# Mutating a nanobody against a polysaccharide deacetylase

Target, a polysaccharide deacetylase family protein from Enterobacterales: MKRIHLSFDDGPHPVNTLQILETLKEYNIKATFFVLGERVKNYGSIVEEIIAEGHRVGNHTYDHKDLTTLSEQEITDEIRTTEKLIAQHAPVDHIIRPPYGSRNTKVNNGACNLNCVSACF

Starting nanobody: DVQLVESGGGLVQAGGSLGLSCAASGTSSNFFRMGWYRQAPGKQREMVATSLRDGTTAYADSAKGRFTISRDNAKNTVYLQMNSLKPEDTAVYYCNYKELSRTGASESYWGQGTQVTVSS

Co-folded model of the target and the binder:
Amino acid sequence: MKRIHLSFDDGPHPVNTLQILETLKEYNIKATFFVLGERVKNYGSIVEEIIAEGHRVGNHTYDHKDLTTLSEQEITDEIRTTEKLIAQHAPVDHIIRPPYGSRNTKVNNGACNLNCVSACF
Amino acid sequence: DVQLVESGGGLVQAGGSLGLSCAASGTSSNFFRMGWYRQAPGKQREMVATSLRDGTTAYADSAKGRFTISRDNAKNTVYLQMNSLKPEDTAVYYCNYKELSRTGASESYWGQGTQVTVSS
């Protein structure tokens, strides 16, 4: 049987994410939310609601930069900073979705430096 | 059981103001999130304003600058002050309360709705 996995990027948004959560609850659907660290700083309680409703939270970097333009250290910092912010509100799931879908060896190496990344693309 | 009762709806002329309130009754007293939605005939229900547990408020673009959400946690009551009302604000307004259970599950509660009609 083929399963369909829903995911949403760029959140949490204080209106849009909440509307999505109510819709998913109405239809009893679970999803993965790839969140930006800069948004988690302001809306951590929404991350807590995402987890409470049985969804997963993934890492979408701190501020949505194209990781292929960064050094390995900068990539690690983007991911680690966001992971730390998520951990204040939710279990760390160690899944990452790069902005724009951009990947190369440097992005993969920077993510692997954290010893915690499972690819979710 | 938690029951939500909206009040304050009615008929108002364009440019006017209305204040809505929604009180929760029952055993729960520390709601995670309180907010207002509205549904116009033939349209999907949309969020208007929300008040998060930490006091943060957020507004749909259609409500920004005209509507103000506030809450009184001691009374388990949320308020929506609507100013500069327009005919397109005509809708049934619903309050929505969210809480986390002791086991971490979330519960969502909806009121029965109160009609707001804005005439030109």
């Amino acid at each position: 049987m083929k399963r369909i996995h829903l995911s949403f990027d760029d959140g949490p948004h204080p209106v849009n994410t909440l509307q999505i959560l109510e819709t998913l609850k109405e239809y009893n659907i679970k999803a993965t939310f790839f969140v930006l660290g800069e948004r988690v700083k302001n809306y951590g309680s929404i991350v807590e609601e995402i987890i409470a409703e049985g969804h997963r939270v993934g890492n979408h970097t701190y501020d949505h930069k194209d990781l292929t333009t960064l050094s390995e250290q900068e990539i690690t910092d983007e991911i680690r900073t966001t992971e730390k912010l998520i951990a204040q509100h939710a279990p760390v799931d160690h899944i990452i979705r790069p902005p724009y879908g951009s990947r190369n060896t440097k992005v993969n190496n920077g993510a692997c430096n954290l010893n915690c990344v499972s690819a979710c693309f | 059981d938690v029951q939500l009762v909206e009040s304050g709806g009615g008929l108002v002329q364009a440019g006017g103001s209305l204040g809505l309130s929604c009180a929760a009754s029952g055993t729960s007293s520390n709601f995670f999130r309180m907010g207002w939605y509205r549904q116009a005939p033939g349209k999907q229900r949309e969020m208007v304003a929300t008040s998060l547990r930490d006091g943060t408020t957020a507004y749909a673009d259609s409500a920004k600058g005209r509507f103000t959400i506030s809450r009184d946690n001691a009374k388990n009551t949320v308020y929506l002050q609507m100013n500069s009302l327009k005919p397109e604000d005509t809708a049934v307004y619903y309050c929505n309360y969210k809480e986390l259970s002791r086991t971490g599950a979330s519960e969502s509660y909806w009121g029965q709705g109160t009609q707001v009609t804005v005439s030109s």

Numbering is sequential along each chain, not an antibody scheme. The target site combined acidic helical residues (E22, E48, E49, E53) with hydrophobic and aromatic ones (P14, V15, L18, Y43, I46). The nanobody met it with all three binding loops, the CDRs, and part of its framework.

All structures and binding effects here were computed, and none was tested experimentally. Each candidate added mutations to the reference, the best nanobody so far, and was compared with it.

## 1. F32H/R33Y

In CDR1, F32 lay against target E48 and E49, while R33 touched target L18 and formed salt bridges with E22 and E49. In a word, the prediction was worse, and by a wide margin. No reliable binding pose emerged. Losing a positive charge beside two glutamates was a plausible cause, though F32H may have contributed.

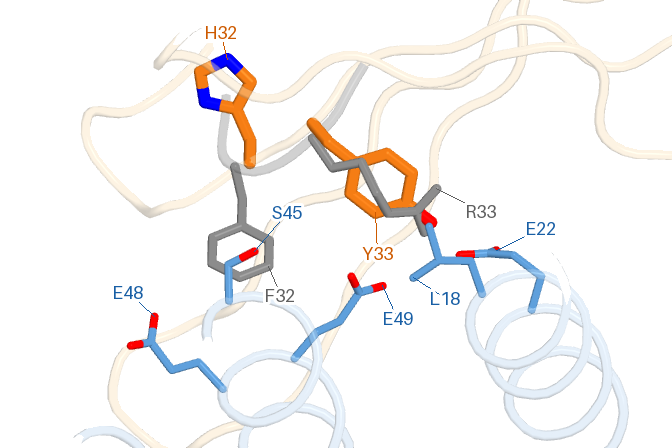
F32H/R33Y overlaid on the earlier pose near target L18, E22, E48 and E49, with old side chains gray, new ones orange and target residues blue. Here and below, any dashes link polar atoms that lie close in one sampled model; some don't hold up in repeat predictions, and the text doesn't count them.

## 2. L52D/G104D

L52 in CDR2 rested on target I46, and G104 in CDR3 grazed target A52. After these mutations, predicted affinity was far lower. The complex could not be modeled with confidence, perhaps because two new carboxylates faced an already acidic surface.

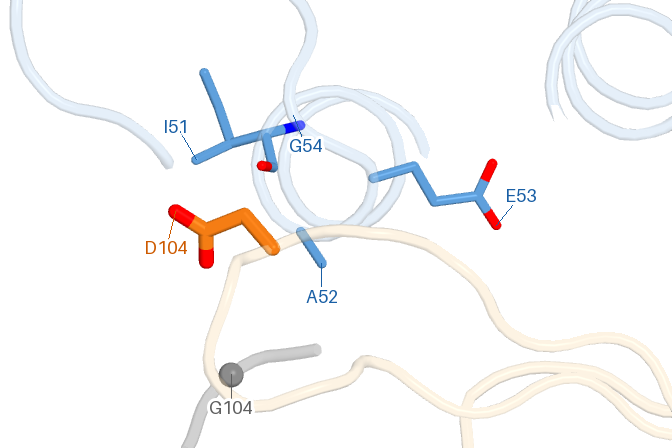
G104D overlaid on the earlier pose near target A52 and E53.

## 3. F32L

The ring of F32 leaned on target E48 and E49. Against the reference, F32L was predicted to bind more strongly, and it became the new reference. Leucine kept the E49 contact. In the framework, Y37 gained packing and a hydrogen bond with target E22, while M47 left target Q19 and T50 left target L18. The smaller side chain may have let the nanobody settle differently.

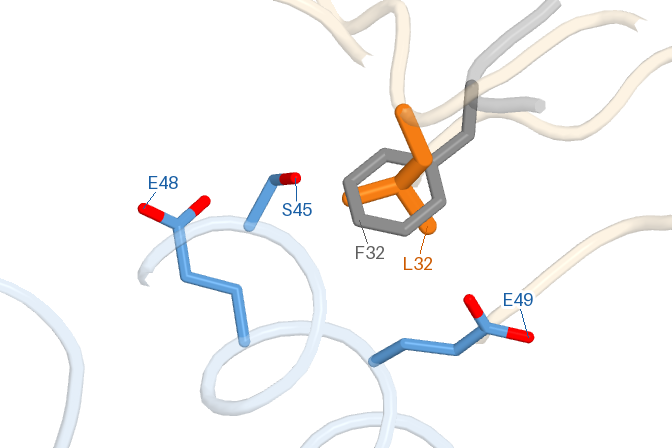
F32L beside target S45, E48 and E49.

## 4. D54R/K98F

D54 in CDR2 brushed target N42. K98 in CDR3 paired with target E49 and E53, despite the nearby positive charge of target K25. The mutations made the modeled binder far less sticky and left its placement uncertain. Phenylalanine cannot replace lysine's salt bridges, a likely cost, although D54R was never tested alone.

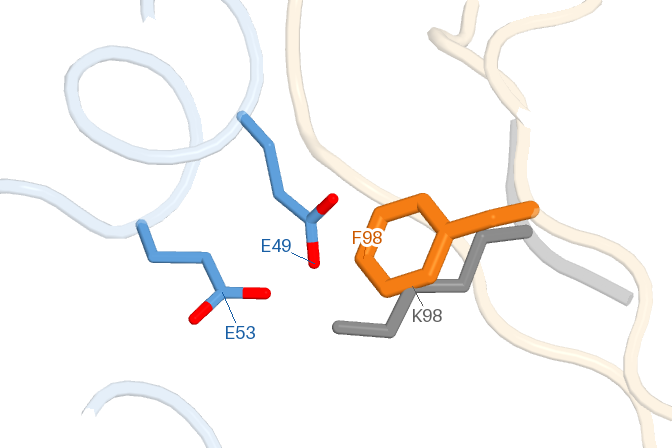
K98F beside target E49 and E53.

## 5. A58E/Y59F

In CDR2, A58 sat against target P14, and Y59 skimmed target V15. This candidate was predicted to be a poorer binder than the reference. E58 kept the P14 contact and added a hydrogen bond to target Y43, while F59 remained peripheral. The extra bond may not have repaid the cost of fitting a longer, charged side chain.

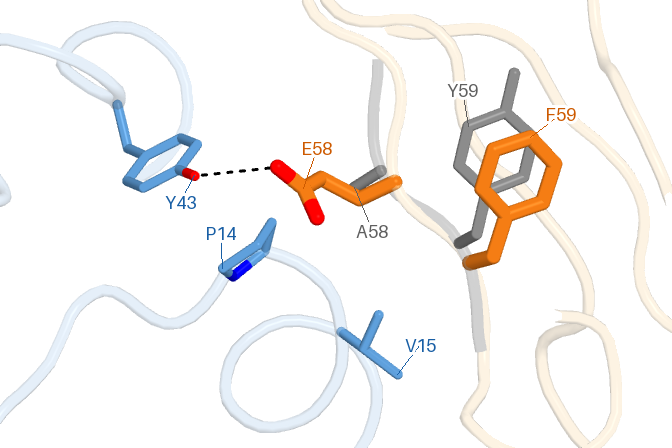
A58E/Y59F near target P14, V15 and Y43.

## 6. L52R/A105G

L52 nestled against target Y43 and I46, and A105 in CDR3 lightly touched target A52. The computed verdict was much worse, with no dependable pose. Arginine probably suited this hydrophobic patch poorly, though glycine could also have loosened CDR3.

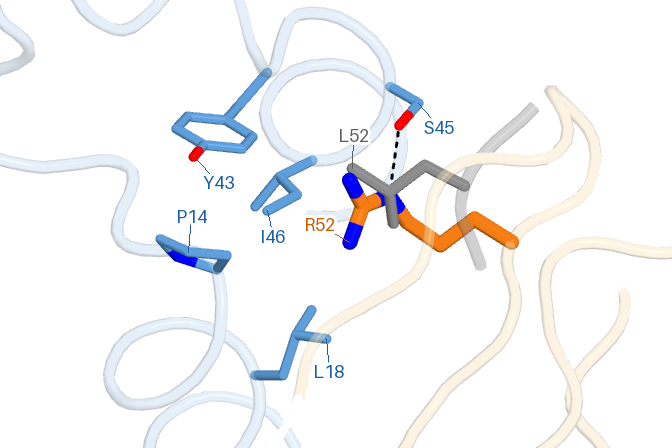
L52R among target P14, L18, Y43 and I46.

## 7. L52Y/R53K

L52 covered target Y43 and I46, while its neighbor R53 formed a salt bridge with target E48. Afterward, predicted affinity was much lower. K53 preserved the bridge and touched target S45. Y52 kept I46 and hydrogen-bonded to the target's P14 backbone, but binder Y37 lost target E22 and binder T56 lost target Y43. The bulky ring may have displaced these contacts.

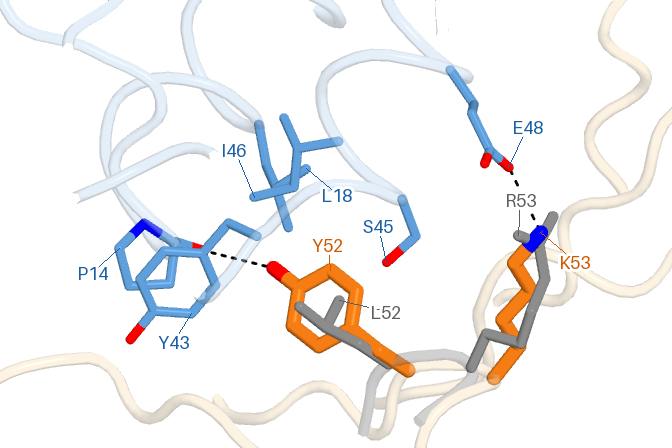
L52Y/R53K near target P14, Y43, I46 and E48.

## 8. L32P/Y59T

L32 contacted target E49, and Y59 lay at the edge of target V15. Candidate and reference were about equivalent in predicted binding, so the reference stayed. P32 made no lasting contact, and T59 remained marginal. Binder Y37 lost its hydrogen bond, but M47, T50 and L100 gained contacts with target Q19, L18 and E48, respectively, possibly compensating.

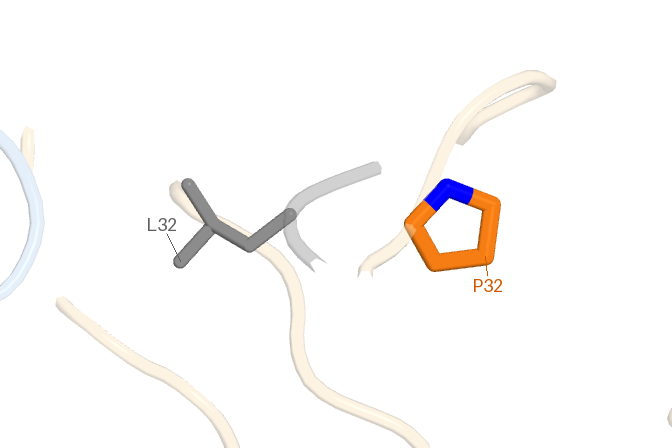
L32P with the old binder overlaid on the new pose and no target residue close enough to draw.

## 9. R53Y/G104F

R53 paired with target E48, and G104 just reached target A52. These mutations left the binder less sticky in the model. Y53 touched target S45 and hydrogen-bonded to E48, while F104 met target I51. Other contacts formed, including a bridge from binder K98 to target E22, but Y37 lost its hydrogen bond. Giving up the charge at position 53 may have outweighed the gains.

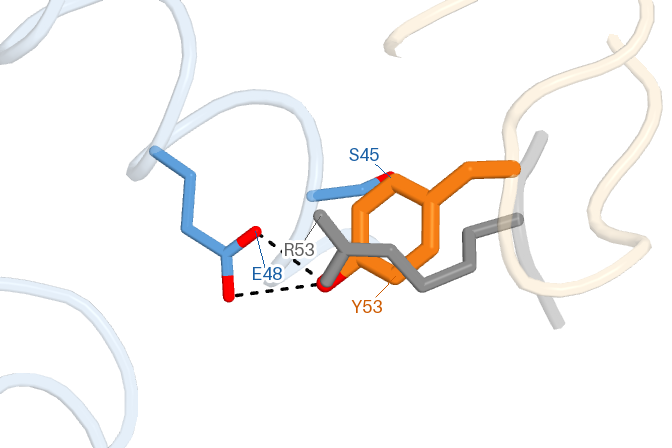
R53Y beside target S45 and E48.

## 10. R33L

R33 lay along target L18 and bridged to target E49. The mutant was expected to be a far poorer binder. Leucine retained the L18 contact but not the bridge, and hydrogen bonds from binder Y37 and S106 also disappeared. Although binder K98 picked up target E22, this single mutation suggested that position 33 needed arginine's charge and reach.

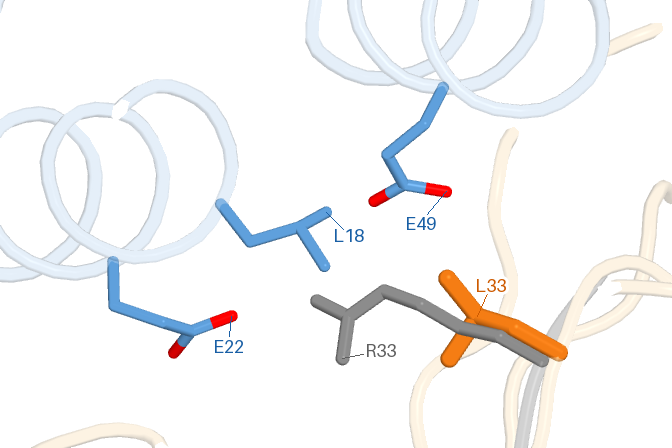
R33L among target L18, E22 and E49.

## 11. R53K

R53 supplied a salt bridge to target E48. The predicted effect was essentially neutral, and arginine was retained. Lysine kept the bridge and touched target S45, so either positive side chain seemed adequate. This pointed to L52Y as the main liability in candidate 7.

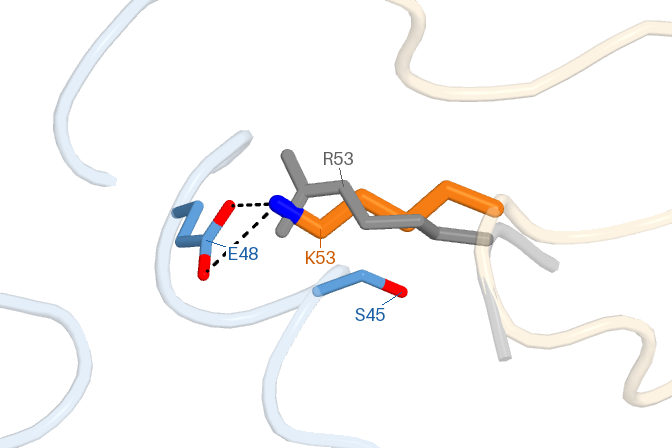
R53K beside target S45 and E48.

## 12. T56Q/G104R

T56 in CDR2 rested on target Y43, and G104 grazed target A52. With both mutations, predicted affinity was higher, and this became the reference. Q56 reached target N42 as well as Y43. Binder D54 gained contacts with both, plus a hydrogen bond to the target's G44 backbone. R104 only brushed target E48 and A52, so a snugger CDR2 seemed the likelier explanation.

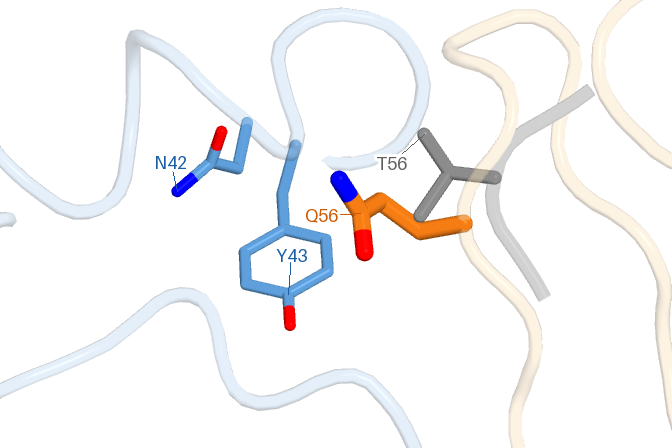
T56Q beside target N42 and Y43.

## 13. R104G

R104 sat at the fringe of target E48 and A52. Against the reference, the reversion was computed to bind about equally well, and R104 stayed. Glycine still skimmed A52, binder S106 gained contact there, and binder D54 lost its bond to target G44. The result suggested that T56Q had supplied most of the preceding gain.

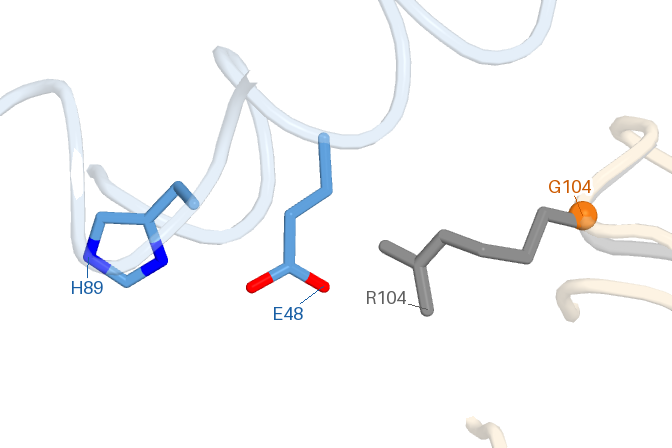
R104G near target E48 and H89.

## 14. A58Q

The methyl group of A58 touched target P14. Glutamine made the modeled binder far less sticky. It contacted both P14 and V15, but binder M47 lost V15 and binder Y37 lost packing against target E22. Since uncharged glutamine fared badly too, size probably mattered more than charge here.

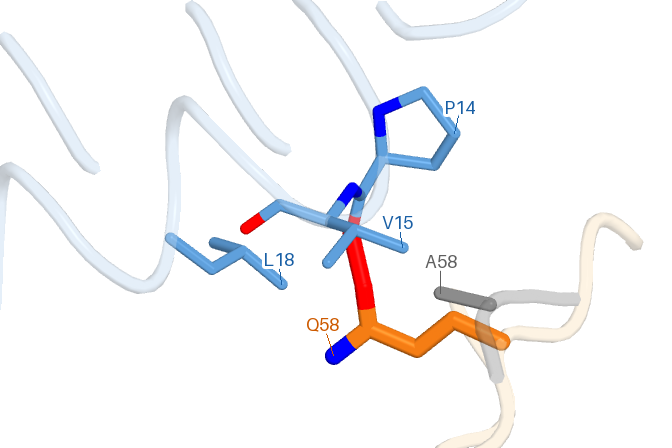
A58Q near target P14, V15 and L18.

## 15. L52F/S106N

L52 lay against target Y43 and I46, while S106 in CDR3 touched and hydrogen-bonded to target E53. This candidate was predicted to be a poorer binder. N106 preserved serine's contacts. F52 kept I46 but traded Y43 for target P14 and L18, while binder Y37 lost target E22 and binder D54 lost packing against target S45. As with tyrosine, a ring at position 52 may have disturbed the fit.

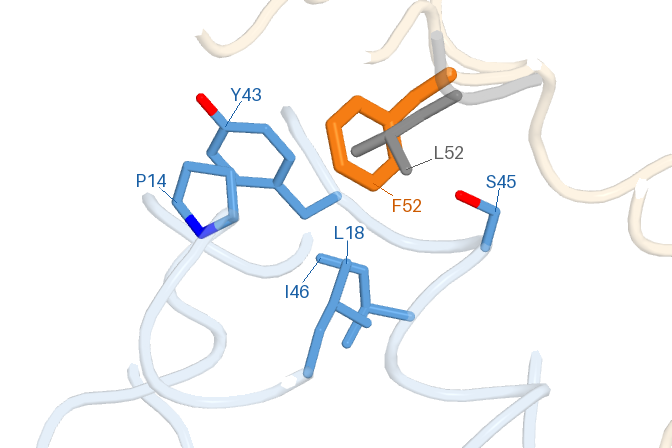
L52F among target P14, L18, Y43 and I46.

## 16. L32V/R104K

L32 contacted target S45 and E49, and R104 brushed target E48 and A52. In a word, the prediction was worse. V32 kept only E49, and K104 only grazed A52. The contacts did not explain the decline well, since proline at 32 and glycine at 104 had each been tolerated.

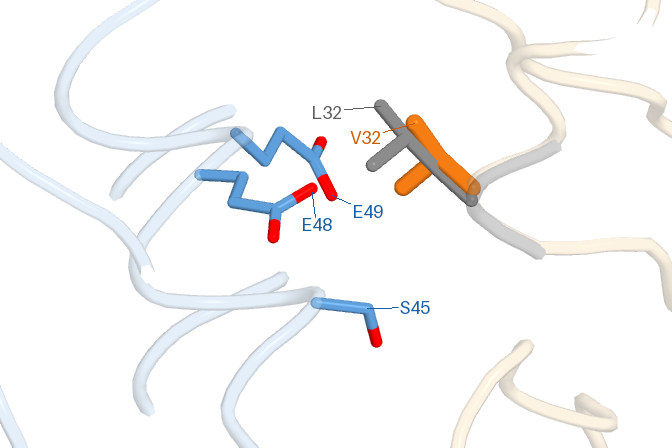
L32V beside target S45, E48 and E49.

## 17. A58G/Y59I

A58 pressed on target P14, and Y59 skirted target V15. After these mutations, predicted affinity was higher, making this the new reference. G58 only lightly touched P14 and V15, and I59 stayed peripheral. Relief of crowding would fit the results with glutamate and glutamine at 58, but the contribution of Y59I was not isolated.

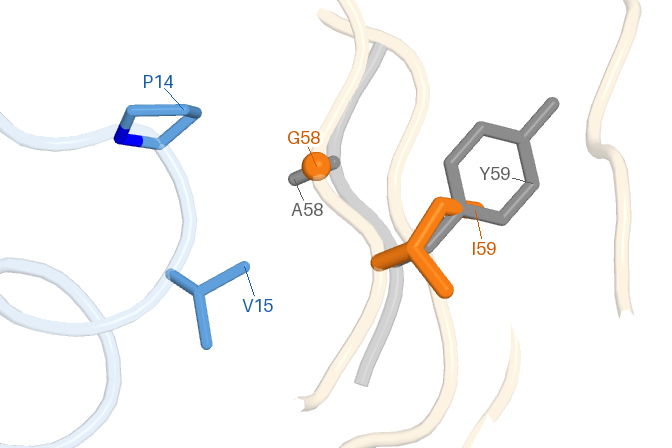
A58G/Y59I near target P14 and V15.

## What the target wants from a binder

The best design overall carried F32L/T56Q/A58G/Y59I/G104R. Its interface was confidently modeled, and it was predicted to bind far better than the starting nanobody.

Final sequence: DVQLVESGGGLVQAGGSLGLSCAASGTSSNFLRMGWYRQAPGKQREMVATSLRDGQTGIADSAKGRFTISRDNAKNTVYLQMNSLKPEDTAVYYCNYKELSRTRASESYWGQGTQVTVSS

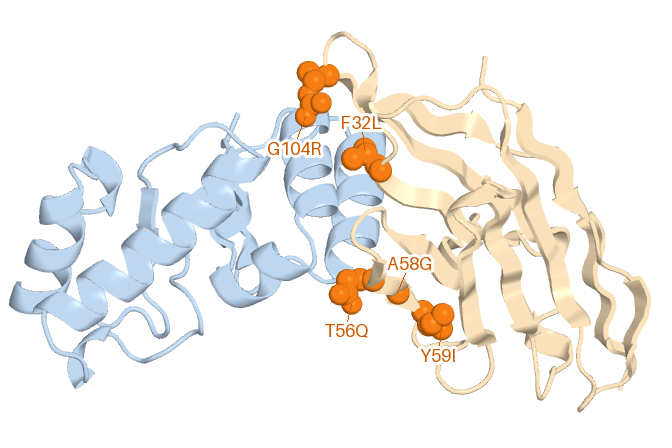
The final complex, with the target pale blue, the binder pale orange and side chains that differ from the start as orange spheres.

The predictions favored positive side chains facing the target's glutamates: R33 toward E49, arginine or lysine at 53 toward E48, and probably K98 toward E49 and E53. R104 also bridged to E48 in the final model, although glycine had served about as well earlier.

Elsewhere, they favored a close fit without excess bulk. Leucine suited position 32, and L52 suited the target's Y43/I46 patch. Q56, supported by D54, fitted the target stretch from N42 to S45, while alanine or glycine at 58 appeared to leave room for target P14.

The predictions argued against removing the central positive charges, placing long side chains at 58, or putting charged or aromatic residues at 52, though that position was only changed alongside others. New contacts alone did not ensure better predicted binding, particularly when existing ones were lost.